Researcher: The target is a C39 family peptidase from Pseudomonadota, possibly a single domain of it, with the sequence WKARRDFNIVKQDLDFSCGAASVATLLNNFYGQTLTEEEVLEKLGKEQMRASFEDMRRIMPDLGFEAKGYALSFEQLAQLKIPVIVYLKYRKDDHFSVLRGIGGNTVLLADPSPGHVSMSRAQFLEVWQTREGNLAGKILAVVPK

The starting minibinder is DEEAEDQVRFLGPLLGVRLTLVKAARNPASGTIVLAADYGGDRYLFVLRKSDDPDELVLTDLEPLPKEEADRRYEAYVEEIRR

Predicted structure:
Amino acid sequence: WKARRDFNIVKQDLDFSCGAASVATLLNNFYGQTLTEEEVLEKLGKEQMRASFEDMRRIMPDLGFEAKGYALSFEQLAQLKIPVIVYLKYRKDDHFSVLRGIGGNTVLLADPSPGHVSMSRAQFLEVWQTREGNLAGKILAVVPK
Amino acid sequence: DEEAEDQVRFLGPLLGVRLTLVKAARNPASGTIVLAADYGGDRYLFVLRKSDDPDELVLTDLEPLPKEEADRRYEAYVEEIRR
Repeated sequence: WKARRDFNIVKQDLDFSCGAASVATLLNNFYGQTLTEEEVLEKLGKEQMRASFEDMRRIMPDLGFEAKGYALSFEQLAQLKIPVIVYLKYRKDDHFSVLRGIGGNTVLLADPSPGHVSMSRAQFLEVWQTREGNLAGKILAVVPK
Repeated sequence: DEEAEDQVRFLGPLLGVRLTLVKAARNPASGTIVLAADYGGDRYLFVLRKSDDPDELVLTDLEPLPKEEADRRYEAYVEEIRR
């Protein structure tokens, strides 16, 4: 059952590699690439540090893509028609994951740590709405060049 | 306006539609962009505001409207950013 949970997901091998794994998962599954986590880490050039959205954005042209960061409400997030990378803030840890879709009150992630996971809207918002004084969460949108 | 066209290039795929930019207005001091773009008989309005993260914009509208209604709201946003 673990193999089914992790199907088509590039799993993170390191505590800091969730961004690289998320990029590889997105590009492989939605854009037909064959990237490994290691290949993405090499392009990021980060030694033992989590990549930021800015780091991910900067390497996208070398991979044949372009990226932009947006802050969105959940209602706006639910209107999107392509997967995006989301920034999640657990109590003391930053995390990146791939949003596959939203159906009703359920958020579907292709996550580099647990694999394919569903969350309720409430569970997702607790970690995705990271901006004090607003309801916005952060995404990185990626499109081909 | 190159920036407005660049935003439409991203917003179209995000919403699953082919958008054609119609008009845009900017407040250079605040960094706010108001733009209107068409798909079929509908006009999408986007308001992109500067955030505390300099590498991202806050997006406030993603829904299509009939053109007359969209134009009224566009003008209201343009007046707002000119203050």

Modeller: Every structure and binding effect here is computed, and none is measured.

Researcher: Tell me if R9→L with L11→A compromises binding.

Modeller: Yes, predicted binding is severely compromised, with no reliable pose, so the starting design remains our baseline. Both positions are in the binder's first helix, where R9 forms a salt bridge with target E66 and L11 rests against target Y70. Leucine removes the charge and alanine removes most of a hydrophobic side chain. Either loss could be responsible.

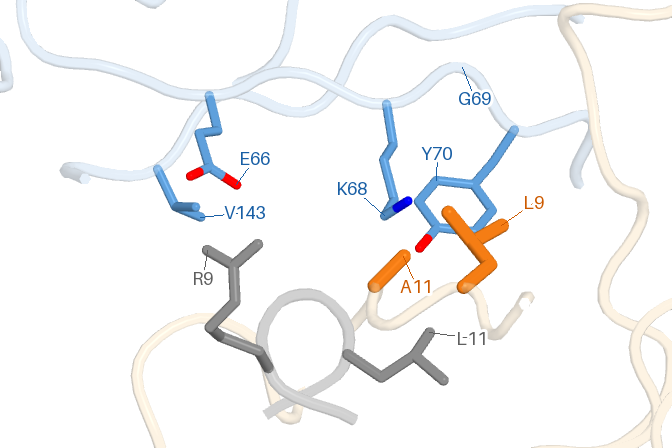
R9→L and L11→A overlaid on the baseline pose near target E66 and Y70, with old side chains gray, new ones orange and target residues blue. These views use one predicted model apiece and draw its polar contacts as dashes; only those that persist from model to model count as bonds in the text.

Researcher: Is the mutant with L14→I and L62→M worse at binding than the baseline?

Modeller: No, it's predicted to be better, and becomes the baseline. In the first helix, I14 gives up leucine's contact with target Y70 but keeps the hydrophobic patch of L80, I82 and A141, plus a backbone hydrogen bond to target K81. On the fourth strand, flexible M62 still meets target Q76 and adds Q79, through packing and a backbone hydrogen bond. That may help, though the two mutations aren't separated.

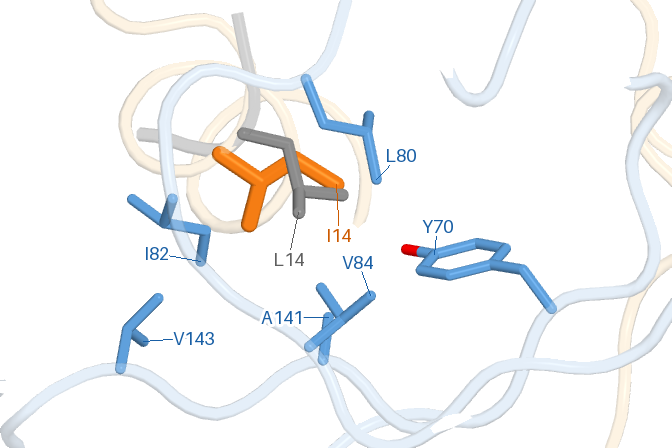
L14→I beside target Y70, L80, I82 and A141.

Researcher: What do L15→R and E56→Y do to binding?

Modeller: They weaken it greatly in the prediction, leaving no dependable pose, and we drop them. Helix residue L15 normally lies against target Q79. Loop residue E56 touches target Y70, A71 and K138 and pairs with R131. The added charge at 15 or the rigid ring at 56 might fit poorly.

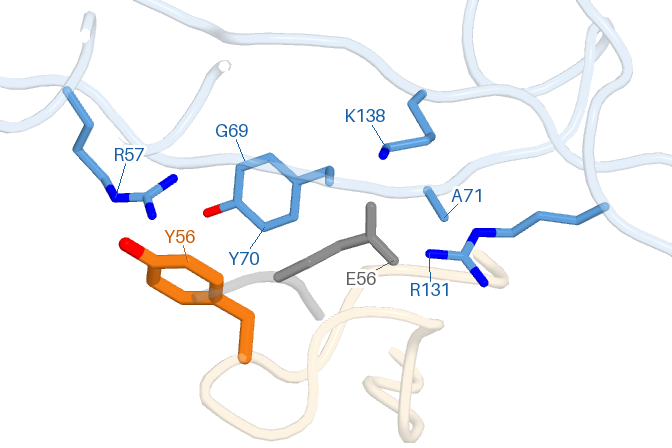
E56→Y overlaid on the baseline pose near target Y70, A71, R131 and K138.

Researcher: Is binding impaired by V58→L with D61→V?

Modeller: Not at all; modelled binding is enhanced, and both carry forward. The contacts on the binder's fourth strand don't explain it. V58 packs against target A71, whereas L58 only grazes A71 and R131, and position 61 hardly reaches target Q76 before or after. Valine does suit strands better than aspartate, which might steady the binder.

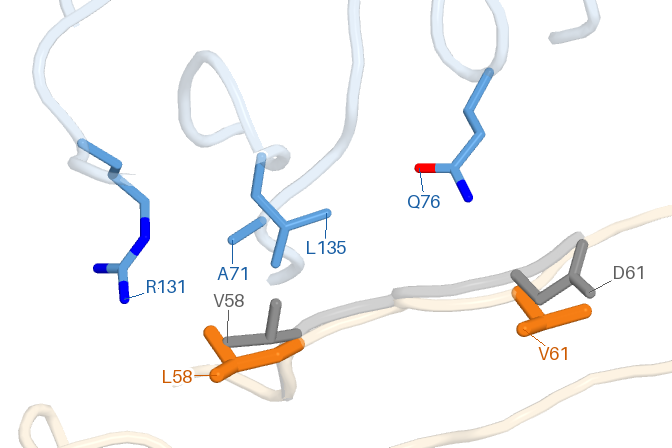
V58→L and D61→V with target A71, Q76 and R131.

Researcher: Tell me if R9→N with Y44→N compromises binding.

Modeller: Yes, the prediction is worse, so the baseline stays. Short, neutral N9 loses the salt bridge to target E66. On the third strand, Y44 only brushes target Q79, and N44 makes no lasting contact. Binder M62 also loses its hydrogen bond to Q79. The missing salt bridge is a plausible cause, but it isn't isolated.

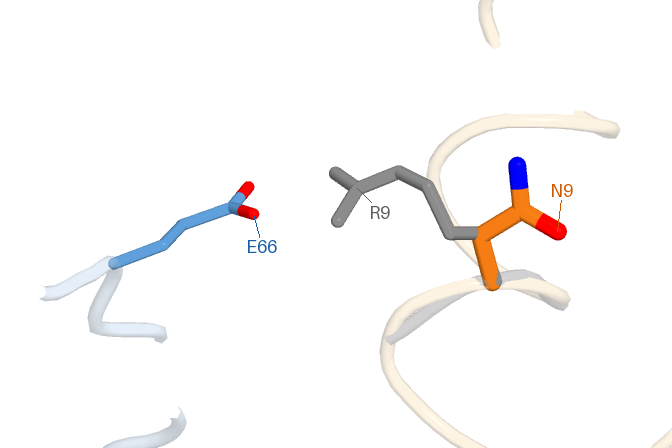
R9→N near target E66.

Researcher: Is the mutant with D6→W, E56→D and T60→L a worse binder than the baseline?

Modeller: No, they're predicted to be comparable, and we keep the baseline. In the helix, W6 trades a salt bridge with target K68 for packing against it, and hydrogen-bonds to target E66, which may repel the old aspartate. D56 preserves the pairing with target R131 while meeting G69, Y70 and K138. Strand residue L60 picks up target L135. Gains and losses may cancel.

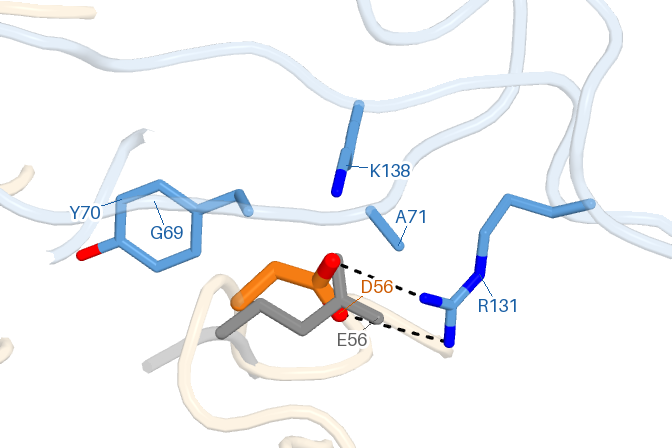
E56→D among target G69, Y70, R131 and K138.

Researcher: What do L15→W, S51→E and M62→Q do to binding?

Modeller: Computed binding falls sharply, with no convincing pose, so none is kept. Binder L15 and M62 both lie against target Q79, and this makes one much bulkier and the other polar. Loop residue S51 only skims target R131. Disruption around Q79 is my guess.

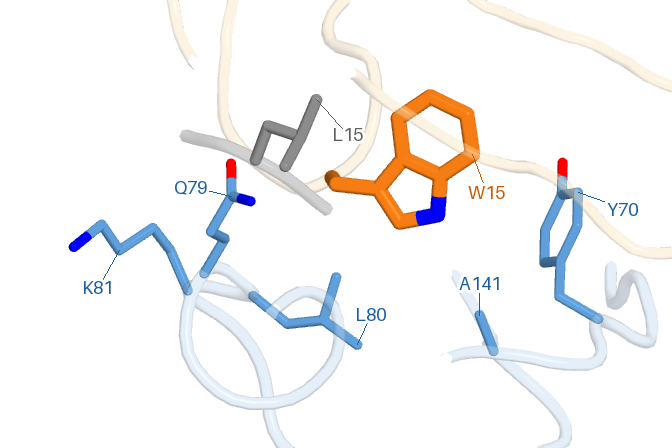
L15→W overlaid on the baseline pose near target Q79, L80 and K81.

Researcher: Is binding impaired by D55→N with L57→F?

Modeller: No, predicted binding is preserved, and the baseline stands. In the loop, N55 swaps a salt bridge with target R57 for a hydrogen bond to target E54. On the fourth strand, F57 adds contact with target Y70 and retains the backbone hydrogen bonds to target G69 and A71. That strand pairing uses the main chain, which probably explains the tolerance.

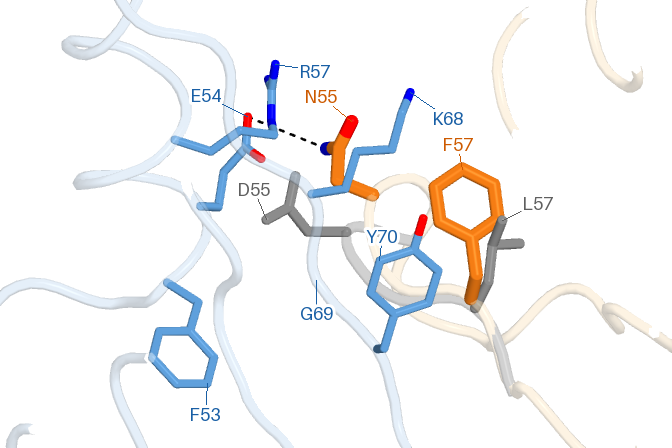
D55→N and L57→F with target E54, R57, G69 and Y70.

Researcher: Tell me if L48→M with V61→S compromises binding.

Modeller: No, modelled binding is intact, though no better, so we leave them out. On the third strand, M48 loses leucine's contact with target Y70, while S61 remains at the fringe of target Q76. Binder R49 and L58 gain contacts with target E132, perhaps compensating. Valine at 61 evidently isn't essential.

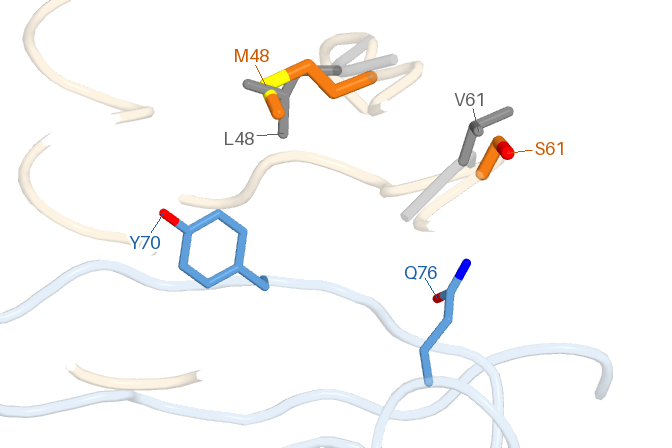
L48→M and V61→S near target Y70 and Q76.

Researcher: Is the mutant with L15→D and V61→W worse at binding than the baseline?

Modeller: Yes, far worse in the prediction, which settles on no trustworthy pose. We discard it. Aspartate puts a charge where leucine meets target Q79, and tryptophan adds bulk near target Q76. Three different replacements of L15 now coincide with an unresolved pose, so I suspect that position, though each has other mutations alongside.

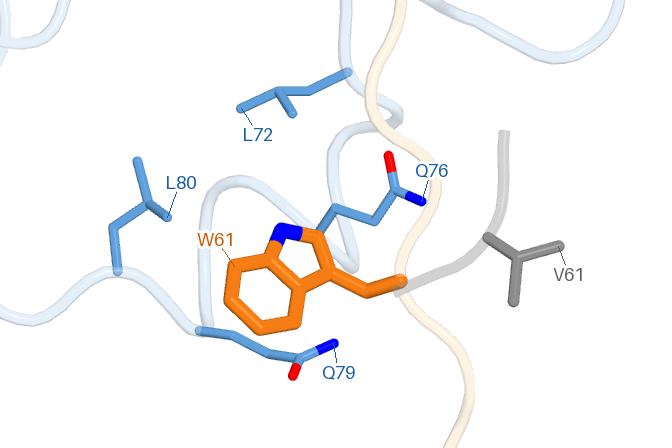
V61→W overlaid on the baseline pose near target Q76 and Q79.

Researcher: What do D6→E and D55→H do to binding?

Modeller: Nothing notable; predicted binding holds steady and the baseline is unchanged. E6 keeps its charge, so it still pairs with target K68 and sits near the like-charged E66. H55 replaces the salt bridge to target R57 with a hydrogen bond to target E54, much as asparagine does. That bridge looks dispensable.

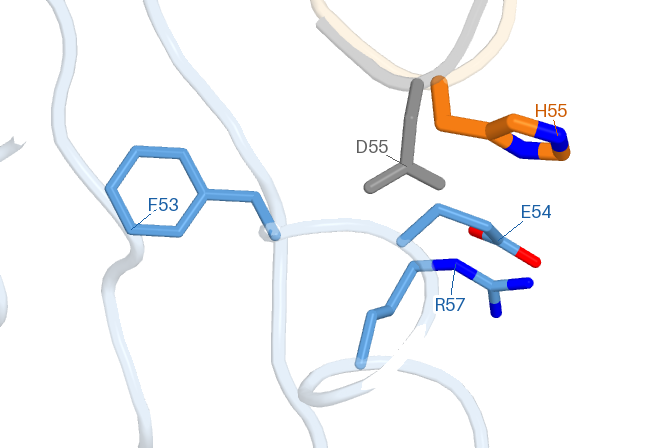
D55→H beside target E54 and R57.

Researcher: Is binding impaired by R9→Q with I14→R?

Modeller: Yes, it's predicted to be heavily impaired, and neither is kept. Neutral Q9 loses target E66. R14 retains the backbone bond to target K81 and touches I82 and V143, but leaves L80 and A141. A charged group on this hydrophobic patch is probably costly, on top of the lost salt bridge.

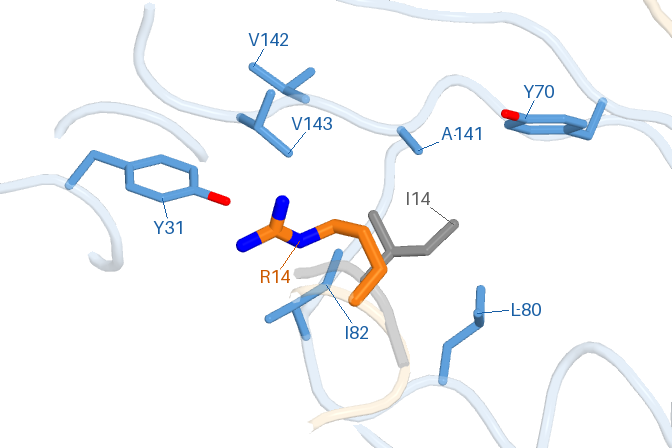
I14→R among target L80, I82, A141 and V143.

Researcher: Tell me if I14→V, E56→M and L59→I together compromise binding.

Modeller: They don't; they strengthen predicted binding, giving a new baseline. V14 keeps all of isoleucine's contacts. M56 exchanges the salt bridge to target R131 for packing against target F53, G69, Y70 and K138, a surface whose rings and lysine stem suit a flexible nonpolar chain. On the fourth strand, I59 keeps its backbone bonds to target A71 and Q76 and extends its packing from Y70 to L72 and Q76. Binder S51 and D52 also gain hydrogen bonds to target E132. Broader hydrophobic contact may explain the gain, but no single mutation can claim it.

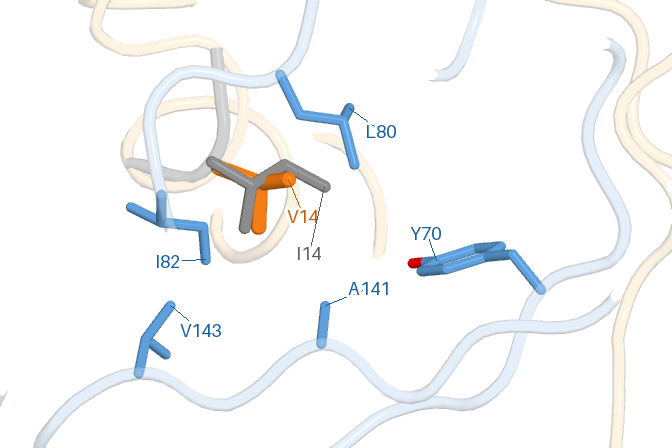
I14→V with target L80, I82 and A141.

Researcher: Is the mutant with P13→I, D53→N and T60→R a worse binder than the baseline?

Modeller: No, the predictions are comparable, so the baseline stays. In the helix, I13 sits more closely against target V143 than proline does, but neighbouring V14 loses target A141. Loop residue N53 gives up the salt bridge with target K138, and R60, like threonine, scarcely meets target Q76. The extra packing may just offset the losses.

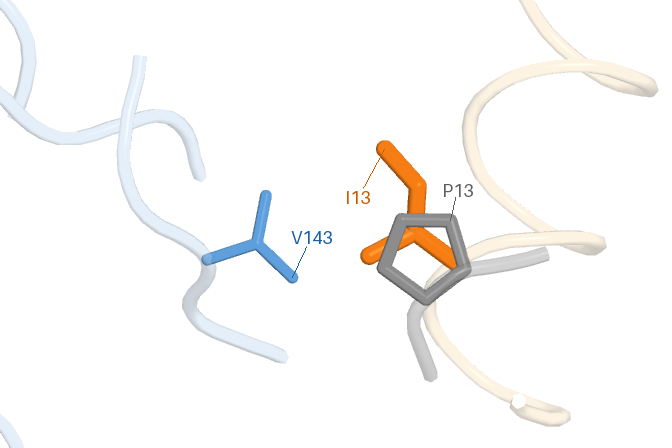
P13→I next to target V143.

Researcher: What do V14→Y, S51→K and P64→N do to binding?

Modeller: They weaken modelled binding and aren't adopted. Y14 actually adds contacts, reaching target V84 and V143 and hydrogen-bonding to the backbone of P83 and V142. However, binder F10 loses target Y70, perhaps because the large ring shifts the helix. K51 also loses serine's hydrogen bond to target E132, and N64, on the fourth strand, loses a marginal touch on target Q79.

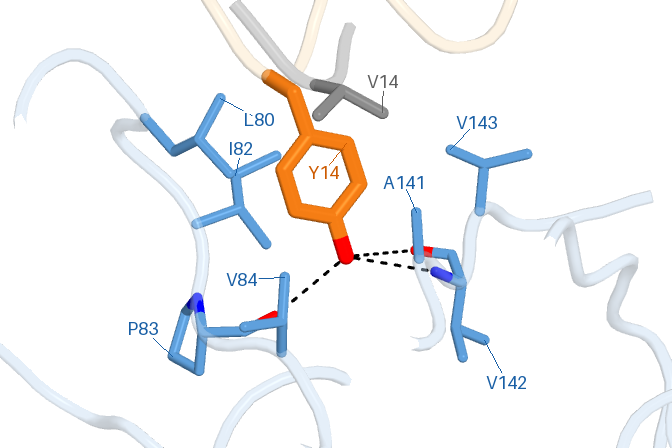
V14→Y among target L80, I82, P83, V84, V142 and V143.

Researcher: Is binding impaired by V14→Q, M56→W and V61→T?

Modeller: Yes, severely, according to the prediction, so we keep the baseline. Polar Q14 loses target L80, and binder F10 loses target Y70 and A141. W56 touches the same residues as methionine, and T61 stays peripheral to target Q76. That points toward an amide being ill suited to the hydrophobic patch, although tryptophan's bulk could contribute.

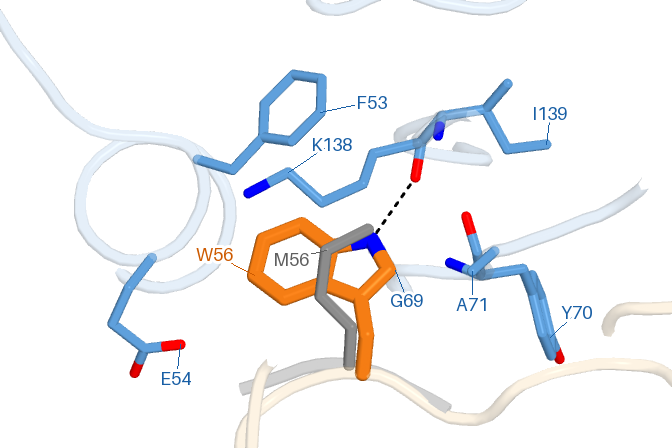
M56→W beside target F53, G69, Y70 and K138.

Researcher: Tell me if D53→S with D55→E compromises binding.

Modeller: No, computed binding is about the same, and the baseline holds. S53 replaces the salt bridge to target K138 with a hydrogen bond, while E55 stays against the like-charged target E54. Both loop positions seem to accept varied polar side chains.

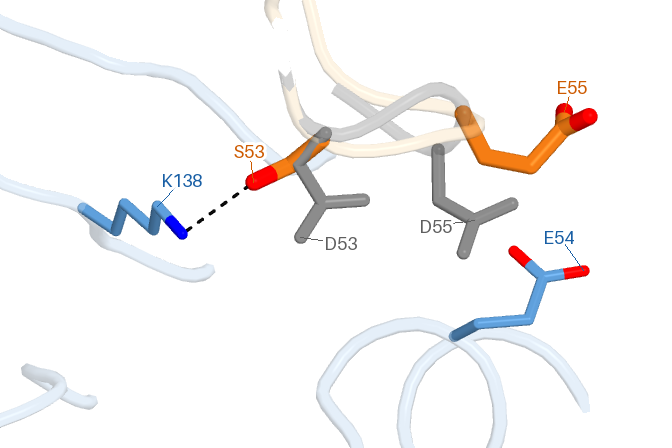
D53→S and D55→E with target K138 and E54.

Researcher: Is the mutant with V14→A and L15→F worse at binding than the baseline?

Modeller: Yes, it's predicted to be worse, and we drop it. A14 keeps target I82 and the backbone bond to K81 but loses L80 and A141. F15 touches both target Q79 and L80, yet binder Y44 and M62 lose their hydrogen bonds to Q79. Alanine may underfill the patch while phenylalanine crowds its neighbours.

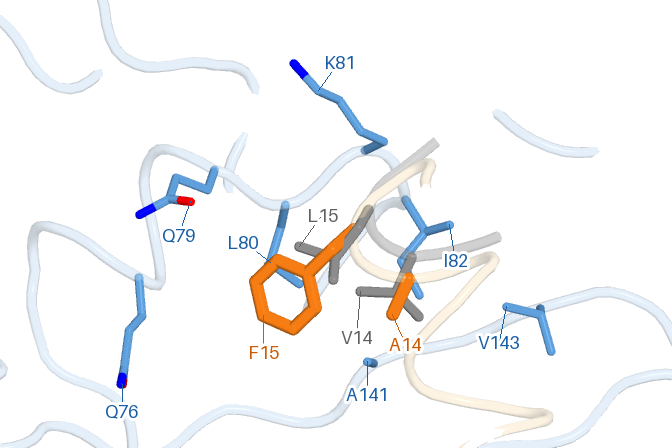
V14→A and L15→F near target Q79, L80, I82 and A141.

Researcher: Which design comes out best?

Modeller: The current baseline, carrying L14→V, E56→M, V58→L, L59→I, D61→V and L62→M. It has a confidently modelled interface and far better predicted binding than the start. Its sequence is DEEAEDQVRFLGPVLGVRLTLVKAARNPASGTIVLAADYGGDRYLFVLRKSDDPDMLLITVMEPLPKEEADRRYEAYVEEIRR

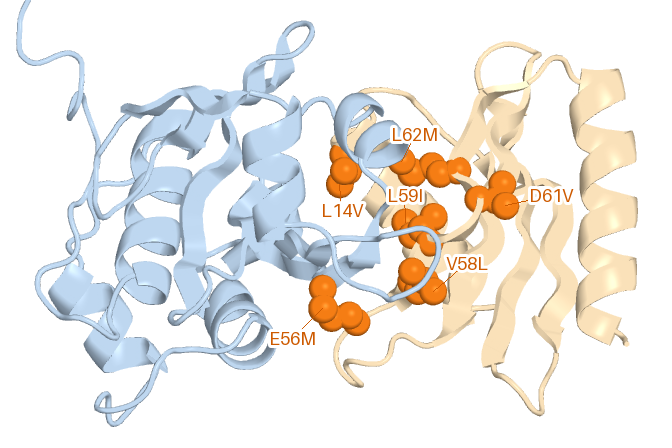
The final complex, with the target pale blue, the binder pale orange and side chains that differ from the start as orange spheres.

Researcher: What does this target want from a binder?

Modeller: The predictions favor a helix and a strand gripping together. On the helix, binder F10 spans target K68, Y70, A141 and V143, L11 meets Y70, and R9 supplies a positive charge for target E66. Position 14 suits a medium aliphatic side chain, valine or isoleucine, against target L80, I82 and A141, with L15 beside Q79. On the strand, binder 57 and 59 pair through their backbones with target G69 and A71, while nonpolar M56, I59 and M62 cover the surface from target F53 and Y70 to Q76 and Q79.

Binder positions 6, 53, 55 and 60 look tolerant. The predictions argue against losing R9, making 14 polar, tiny or aromatic, and putting a charge or ring at 15, though each of those lessons rests on mutations made in combination.